Substitutions in a minibinder against shikimate kinase

The target is shikimate kinase from Clostridia: MKKTNIILIGFMATGKTSVGKKTAGILNMDFVDTDLLIEESLGLTVPEIFAKFGENYFREKESQIVQEVANKNNTVVATGGGIVLNPGNMKALGSTGIIFWLKAPVELIYERVKNDGYRPLAYNKSIKDIEDMYKKRYNLYEKYNDFSIDVSGKSVENIAGEIVAYYKNISF

The starting minibinder is: MKISDKEALKQVYELFARIKQLLDRGDKSDKEEAERLIAQVEKILKESGMSEEGFSIGRYERIQDFVEKAREEIEKL

Folding the sequences together gives this model.
Amino acid sequence: MKKTNIILIGFMATGKTSVGKKTAGILNMDFVDTDLLIEESLGLTVPEIFAKFGENYFREKESQIVQEVANKNNTVVATGGGIVLNPGNMKALGSTGIIFWLKAPVELIYERVKNDGYRPLAYNKSIKDIEDMYKKRYNLYEKYNDFSIDVSGKSVENIAGEIVAYYKNISF
Amino acid sequence: MKISDKEALKQVYELFARIKQLLDRGDKSDKEEAERLIAQVEKILKESGMSEEGFSIGRYERIQDFVEKAREEIEKL
């Protein structure tokens, strides 16, 4: 019997790639990252794609990759933070996968972004821009997930273990 | 009164966990309880109106597949 996919959604700095790789290792599943697949398909990094072709082009390629990924089985899929902006992406991914939201409070997002060398107190609009982007997407993450896992105070190993436990309880 | 598809799905997933626990133990004496829990899943699907439309696309089929597989496992008890 084909194993149902595991789909990780969530905002930046929530650990989707690291958690996804660990989860795939525990379950002996394949791992893909949709942003990496887009980059491989075009031979460009995500920033280069945005700069050369714009966001609409990126979202079209993202949707094409999602359709391909949704046809896989036995795969853990880490997604970009904007994957939820297209309802068609979520329909395709949810049709063959169980969607886990790696959830973080906005304060934790701030802390992780700040520690990456970002200085939000010097650039108040940058803090507000991050908060505004997260608020716009938060309701979509909440709308589309099957399960949510708060990442606060948890290691990659702990979060992956929670995903595995949920997955095993609802799969044969 | 109807519950939302998302609330129905949450209840179904909780029942799945209980069904899996019984079947993983493999105790013949749990057969009737496992069948009762499966019937509860089917009742939720009926009362919620969940189908292969909207949010439920893919999920409804996976729920039905789980039920079918669970019944196969019960027959092995």

All structures and binding effects described here are computed predictions, not measurements.

The way I see it, G54E is a large predicted loss for binding against the starting design, our initial reference. Binder G54, in helix 3, has no consistent contact with the target, and with glutamate there the binder cannot be placed reliably. The contacts do not explain the loss, and the substitution is dropped.

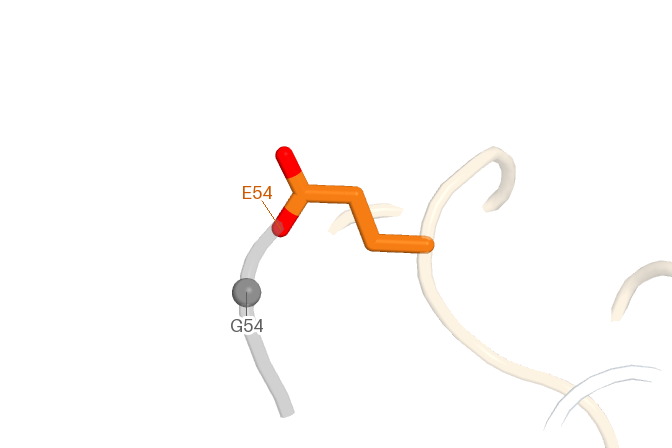
G54E laid onto the reference pose, with the old residue gray and the new one orange; target residues, blue in close-ups, are too distant to draw. Here and below, any dashes link polar atoms that lie close in one sampled model; the text follows the consensus of the predictions, so the two can differ.

K6A seems, in the prediction, to hurt binding badly. From binder helix 1, lysine hydrogen-bonds to the backbone of target E142 and N145, which alanine cannot do. Binder R59 picks up a bond to the N145 backbone, apparently too little compensation, and binder R62 leaves target T4. K6 stays.

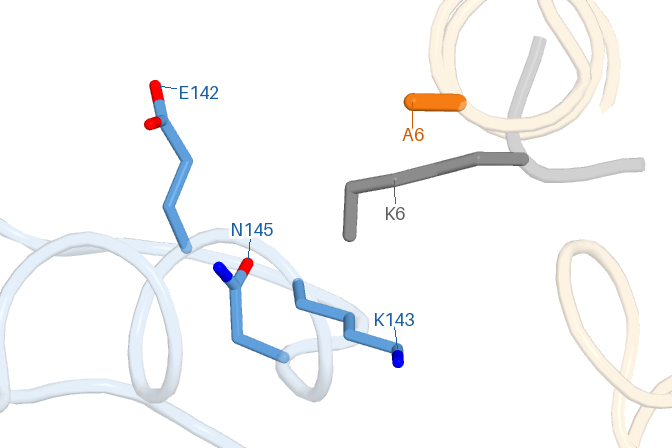
K6A with target E142, K143 and N145.

The binder bearing K20F is predicted to stick to the target far worse than the reference. Binder K20, in helix 1, hydrogen-bonds to the backbone of target S171 and lies against S171 and F172, the end of the target chain. The variant has no dependable pose, so I can only infer that the missing hydrogen-bond donor or the ring's bulk is responsible. It is set aside.

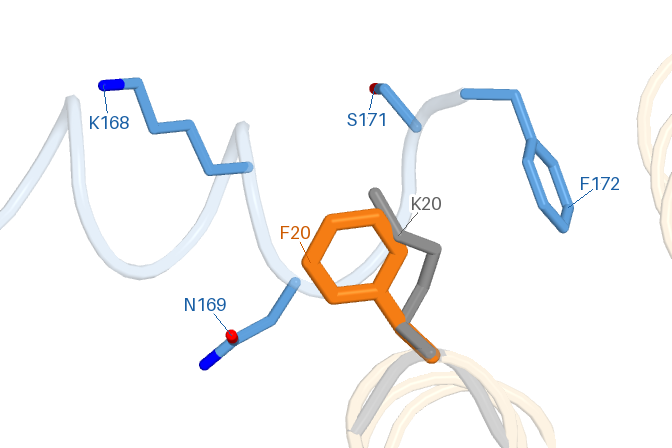
K20F laid onto the reference pose, with target K168, N169, S171 and F172.

The K69Y variant is expected to engage the target less strongly than the reference. In binder helix 3, tyrosine keeps lysine's contact with target F172 and also reaches target M1. However, binder L23 and A70 lose F172, and binder F66 loses target I170. The ring may gain its contact at the expense of neighbouring packing, and lysine is retained.

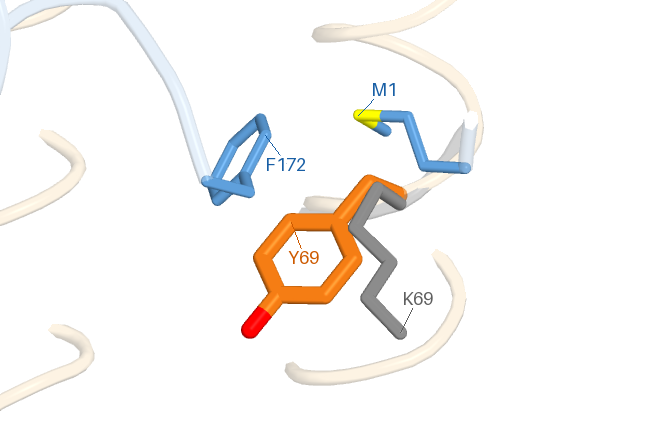
K69Y with target M1 and F172.

The computed outcome of Y13I is a large loss of engagement. Binder Y13, in helix 1, hydrogen-bonds to target D146 and rests against D146, F147 and I170. Isoleucine, shorter and without a hydroxyl, keeps only I170, while binder I57 separates from target K91. Hydrophobicity alone appears insufficient for this partly polar patch, and tyrosine remains.

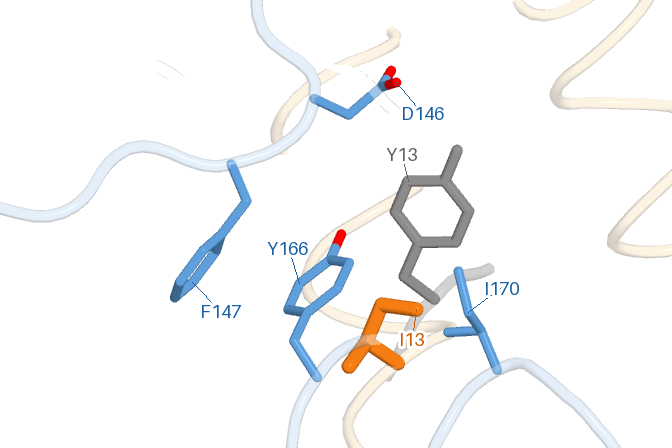
Y13I with target D146, F147, Y166 and I170.

In silico, the affinity of A70I is on par with the reference. Both side chains meet target F172 from binder helix 3. Elsewhere, gains and losses seem to cancel: binder F16 reaches F172, for example, while binder F66 trades target I170 for T4 and binder I57 loses target K91. The substitution is not kept.

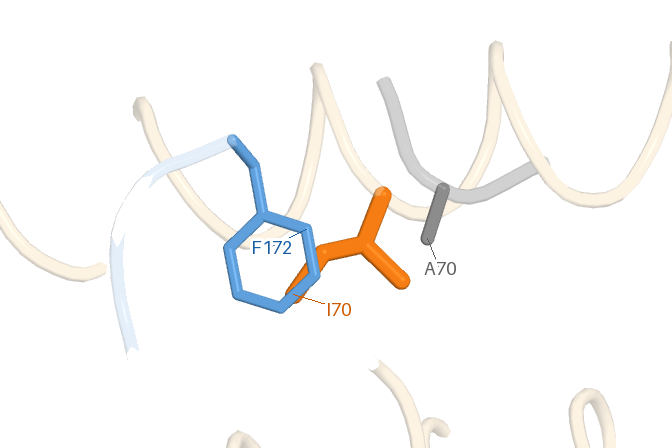
A70I with target F172.

I read K20L as a large predicted loss for binding. Leucine can mimic the hydrocarbon stem of lysine but cannot donate its hydrogen bond to the target S171 backbone, and no reliable complex emerges. With phenylalanine also faring poorly, the charged tip of binder K20 probably matters. The reference is unchanged.

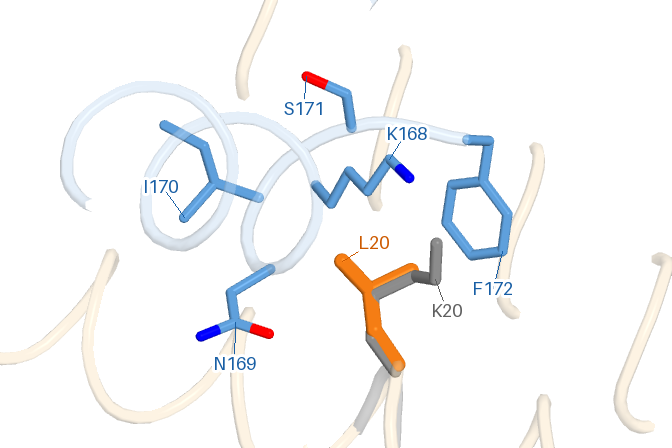
K20L laid onto the reference pose, with target K168 through F172.

F66Q appears to help predicted binding. In binder helix 3, phenylalanine lies against target I170 and F172, whereas glutamine hydrogen-bonds to the I170 backbone. The packing around F172 also changes: binder F16 and I19 gain it as binder K69 and E73 let go. The amide plausibly satisfies an exposed backbone group while leaving the target's ring room to settle against helix 1. This design becomes the reference.

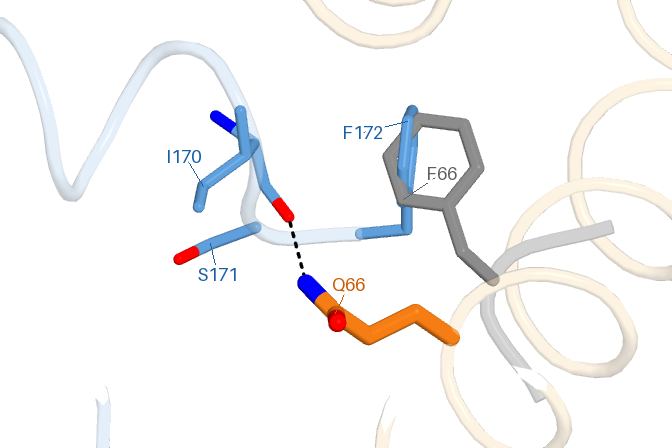
F66Q with target I170, S171 and F172.

With R62F added, the binder is predicted to hold the target less well than the new reference. Binder R62, in helix 3, hydrogen-bonds to the backbone of target G94 and G97 and forms a salt bridge with D146. Phenylalanine can do neither, and instead meets target K3, I98 and I170. The pose shifts, and despite some new contacts, binder K6 and Y13 lose their bonds to target N145 and D146, respectively. Arginine, which seems to fix the binder's orientation, stays.

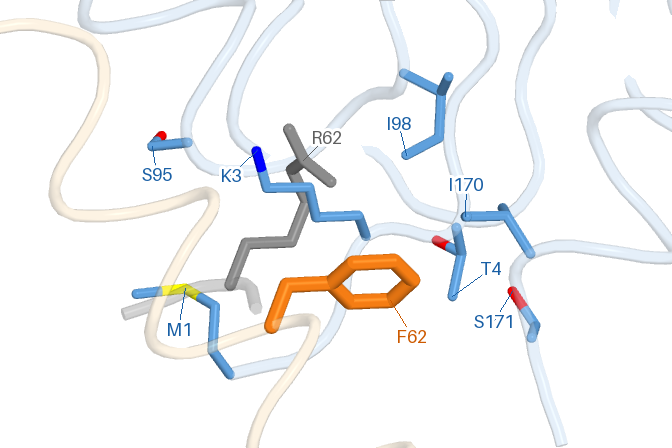
R62F with target residues including K3, I98 and I170.

The L23I variant is modelled to engage the target about as strongly as the reference. Either isomer touches target F172 from binder helix 1, suggesting that the branching of this side chain matters little. Leucine is kept.

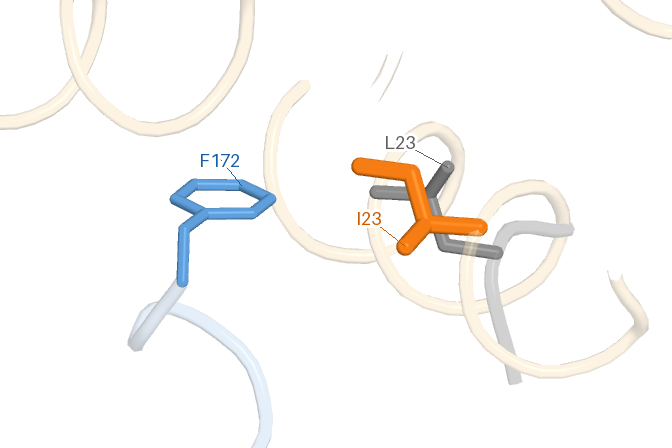
L23I with target F172.

The predicted outcome of G54E, now made alongside F66Q, is improved engagement. Binder G54 only grazes target K91, but glutamate extends to lie against this helical lysine and form a salt bridge, the likely source of the gain. The same substitution does far worse in the starting design, so its value depends on binder position 66, for reasons the contacts do not reveal. G54E/F66Q becomes the reference.

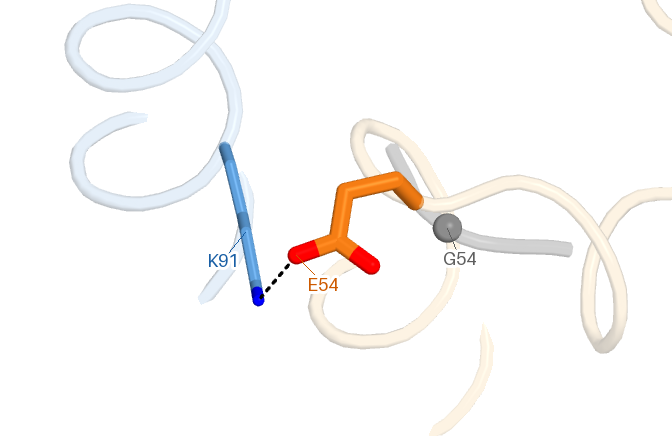
G54E with target K91.

In silico, L23S leaves affinity about level with the reference. The small, polar serine gives up leucine's contact with target F172 at no evident cost, perhaps because binder F16, I19, K20 and A70 still surround that ring. It is not carried forward.

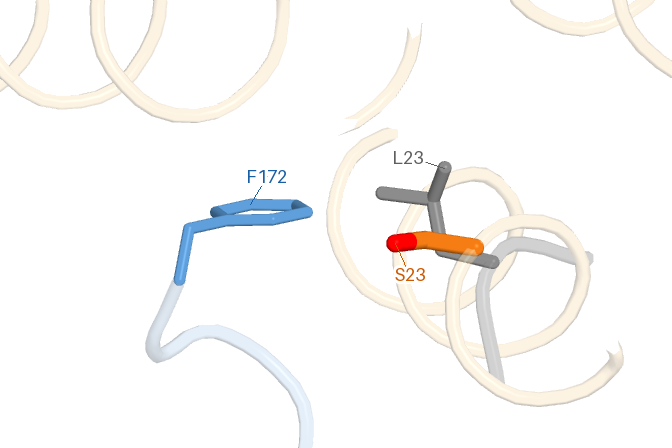
L23S with target F172.

As I see it, R62F on the G54E/F66Q reference is a predicted loss for binding. The bonds to target G94, G97 and D146 again give way to packing against K3, I98 and I170. The binder shifts, and its Y13 loses target D146 and I170. Nonpolar contact again seems a poor exchange for arginine's polar network, and R62 remains.

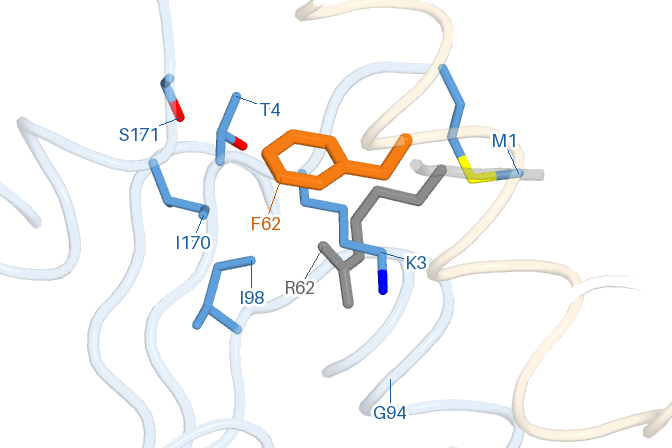
R62F with target residues including K3, G94, I98 and I170.

K69R seems to hurt computed binding severely. Binder K69 now only brushes target F172, yet with arginine no trustworthy pose is found. The charge is conserved, and so slight a contact does not explain so large an effect. The substitution is discarded.

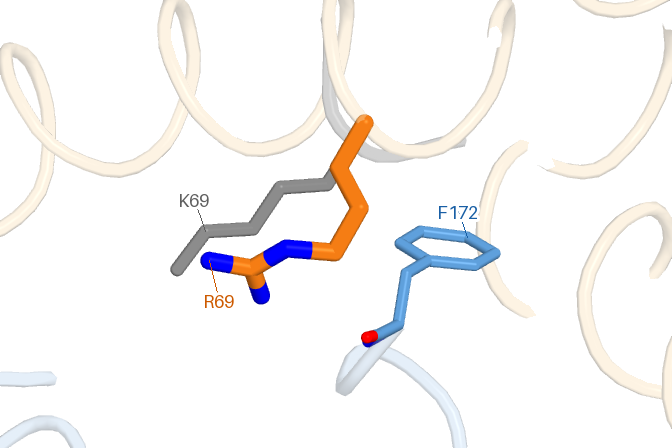
K69R laid onto the reference pose, with target F172.

The binder bearing R59I is expected to stick far worse than the reference. From binder helix 3, R59 hydrogen-bonds to the backbone of target Y144 and pairs with the charge of D146. Isoleucine offers neither a donor nor a charge, which may be why the variant cannot be positioned with any certainty. Arginine is retained.

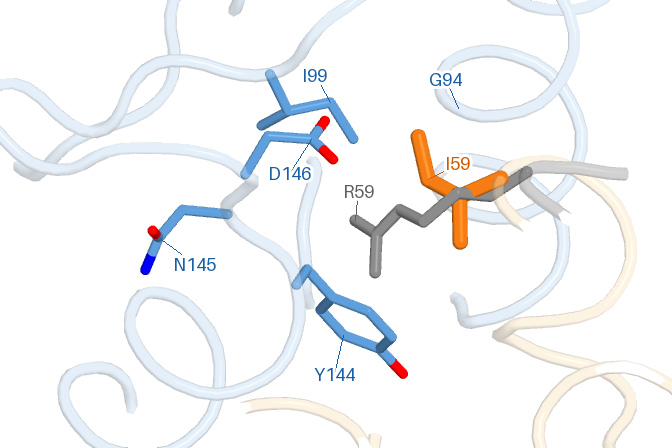
R59I laid onto the reference pose, with target residues including Y144, N145 and D146.

The I44V variant is predicted to engage the target about as strongly as the reference. This position lies in binder helix 2, where neither residue makes lasting contact with the target, so trimming a methyl group plausibly changes little. Isoleucine stays.

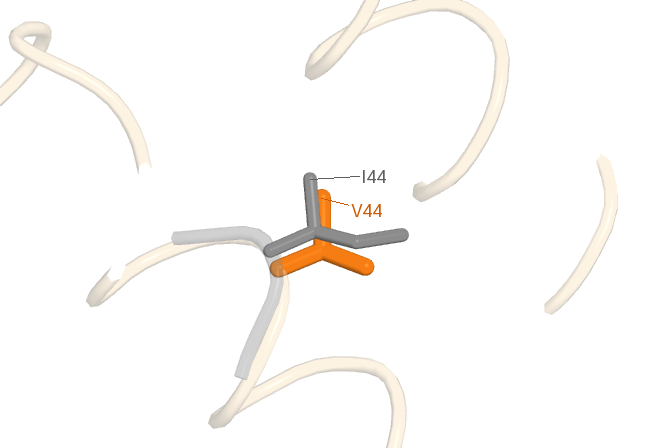
I44V, with no target residue near enough to draw.

The modelled outcome of Y13H is a loss of engagement. Histidine touches target Y166, N169 and I170 but gives up tyrosine's hydrogen bond to D146 and its packing against D146 and F147. Binder Q66 also loses its bond to target I170. As with isoleucine, the shorter side chain seems unable to span this patch, and tyrosine is kept.

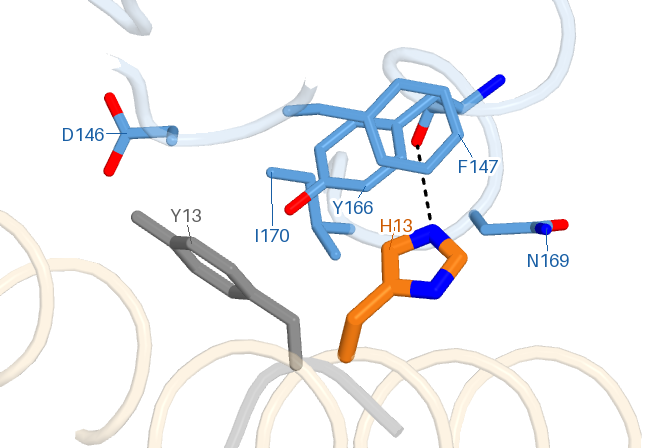
Y13H with target D146, F147, Y166, N169 and I170.

The best design overall is G54E/F66Q, which has a confidently modelled interface and is predicted to bind better than the start: MKISDKEALKQVYELFARIKQLLDRGDKSDKEEAERLIAQVEKILKESGMSEEEFSIGRYERIQDQVEKAREEIEKL

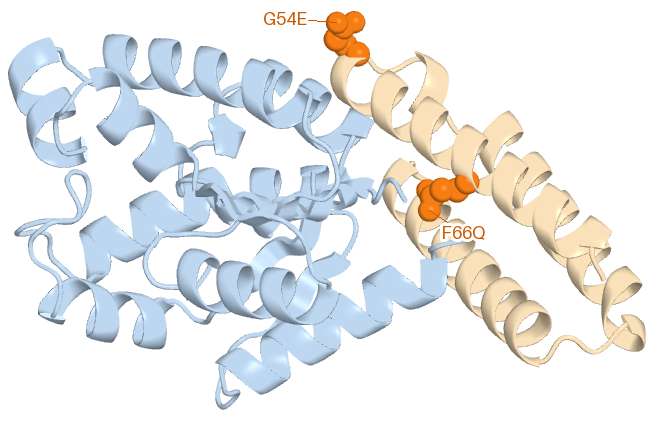
The final complex, with the target pale blue, the binder pale orange and the G54E/F66Q side chains as orange spheres.

For this target, the predictions favor a binder whose helices 1 and 3 offer long polar side chains to exposed backbone and charged residues. Target D146 is central, receiving salt bridges from binder R59 and R62 and a hydrogen bond from binder Y13, whose ring also covers target F147 and I170. Both arginines bond to target backbone as well, as do binder K6, K20 and Q66. With Q66 present, glutamate is favored at binder position 54, opposite target K91.

Around target F172, the favored design provides packing from binder F16, I19, K20, L23 and A70, with latitude for isoleucine or serine at 23 and isoleucine at 70. The predictions argue against replacing binder K6, K20, R59 or R62 with nonpolar residues, shortening Y13, or enlarging K69 to tyrosine or arginine. They also favor judging each substitution in its current background, since the same change can hurt one design and help another.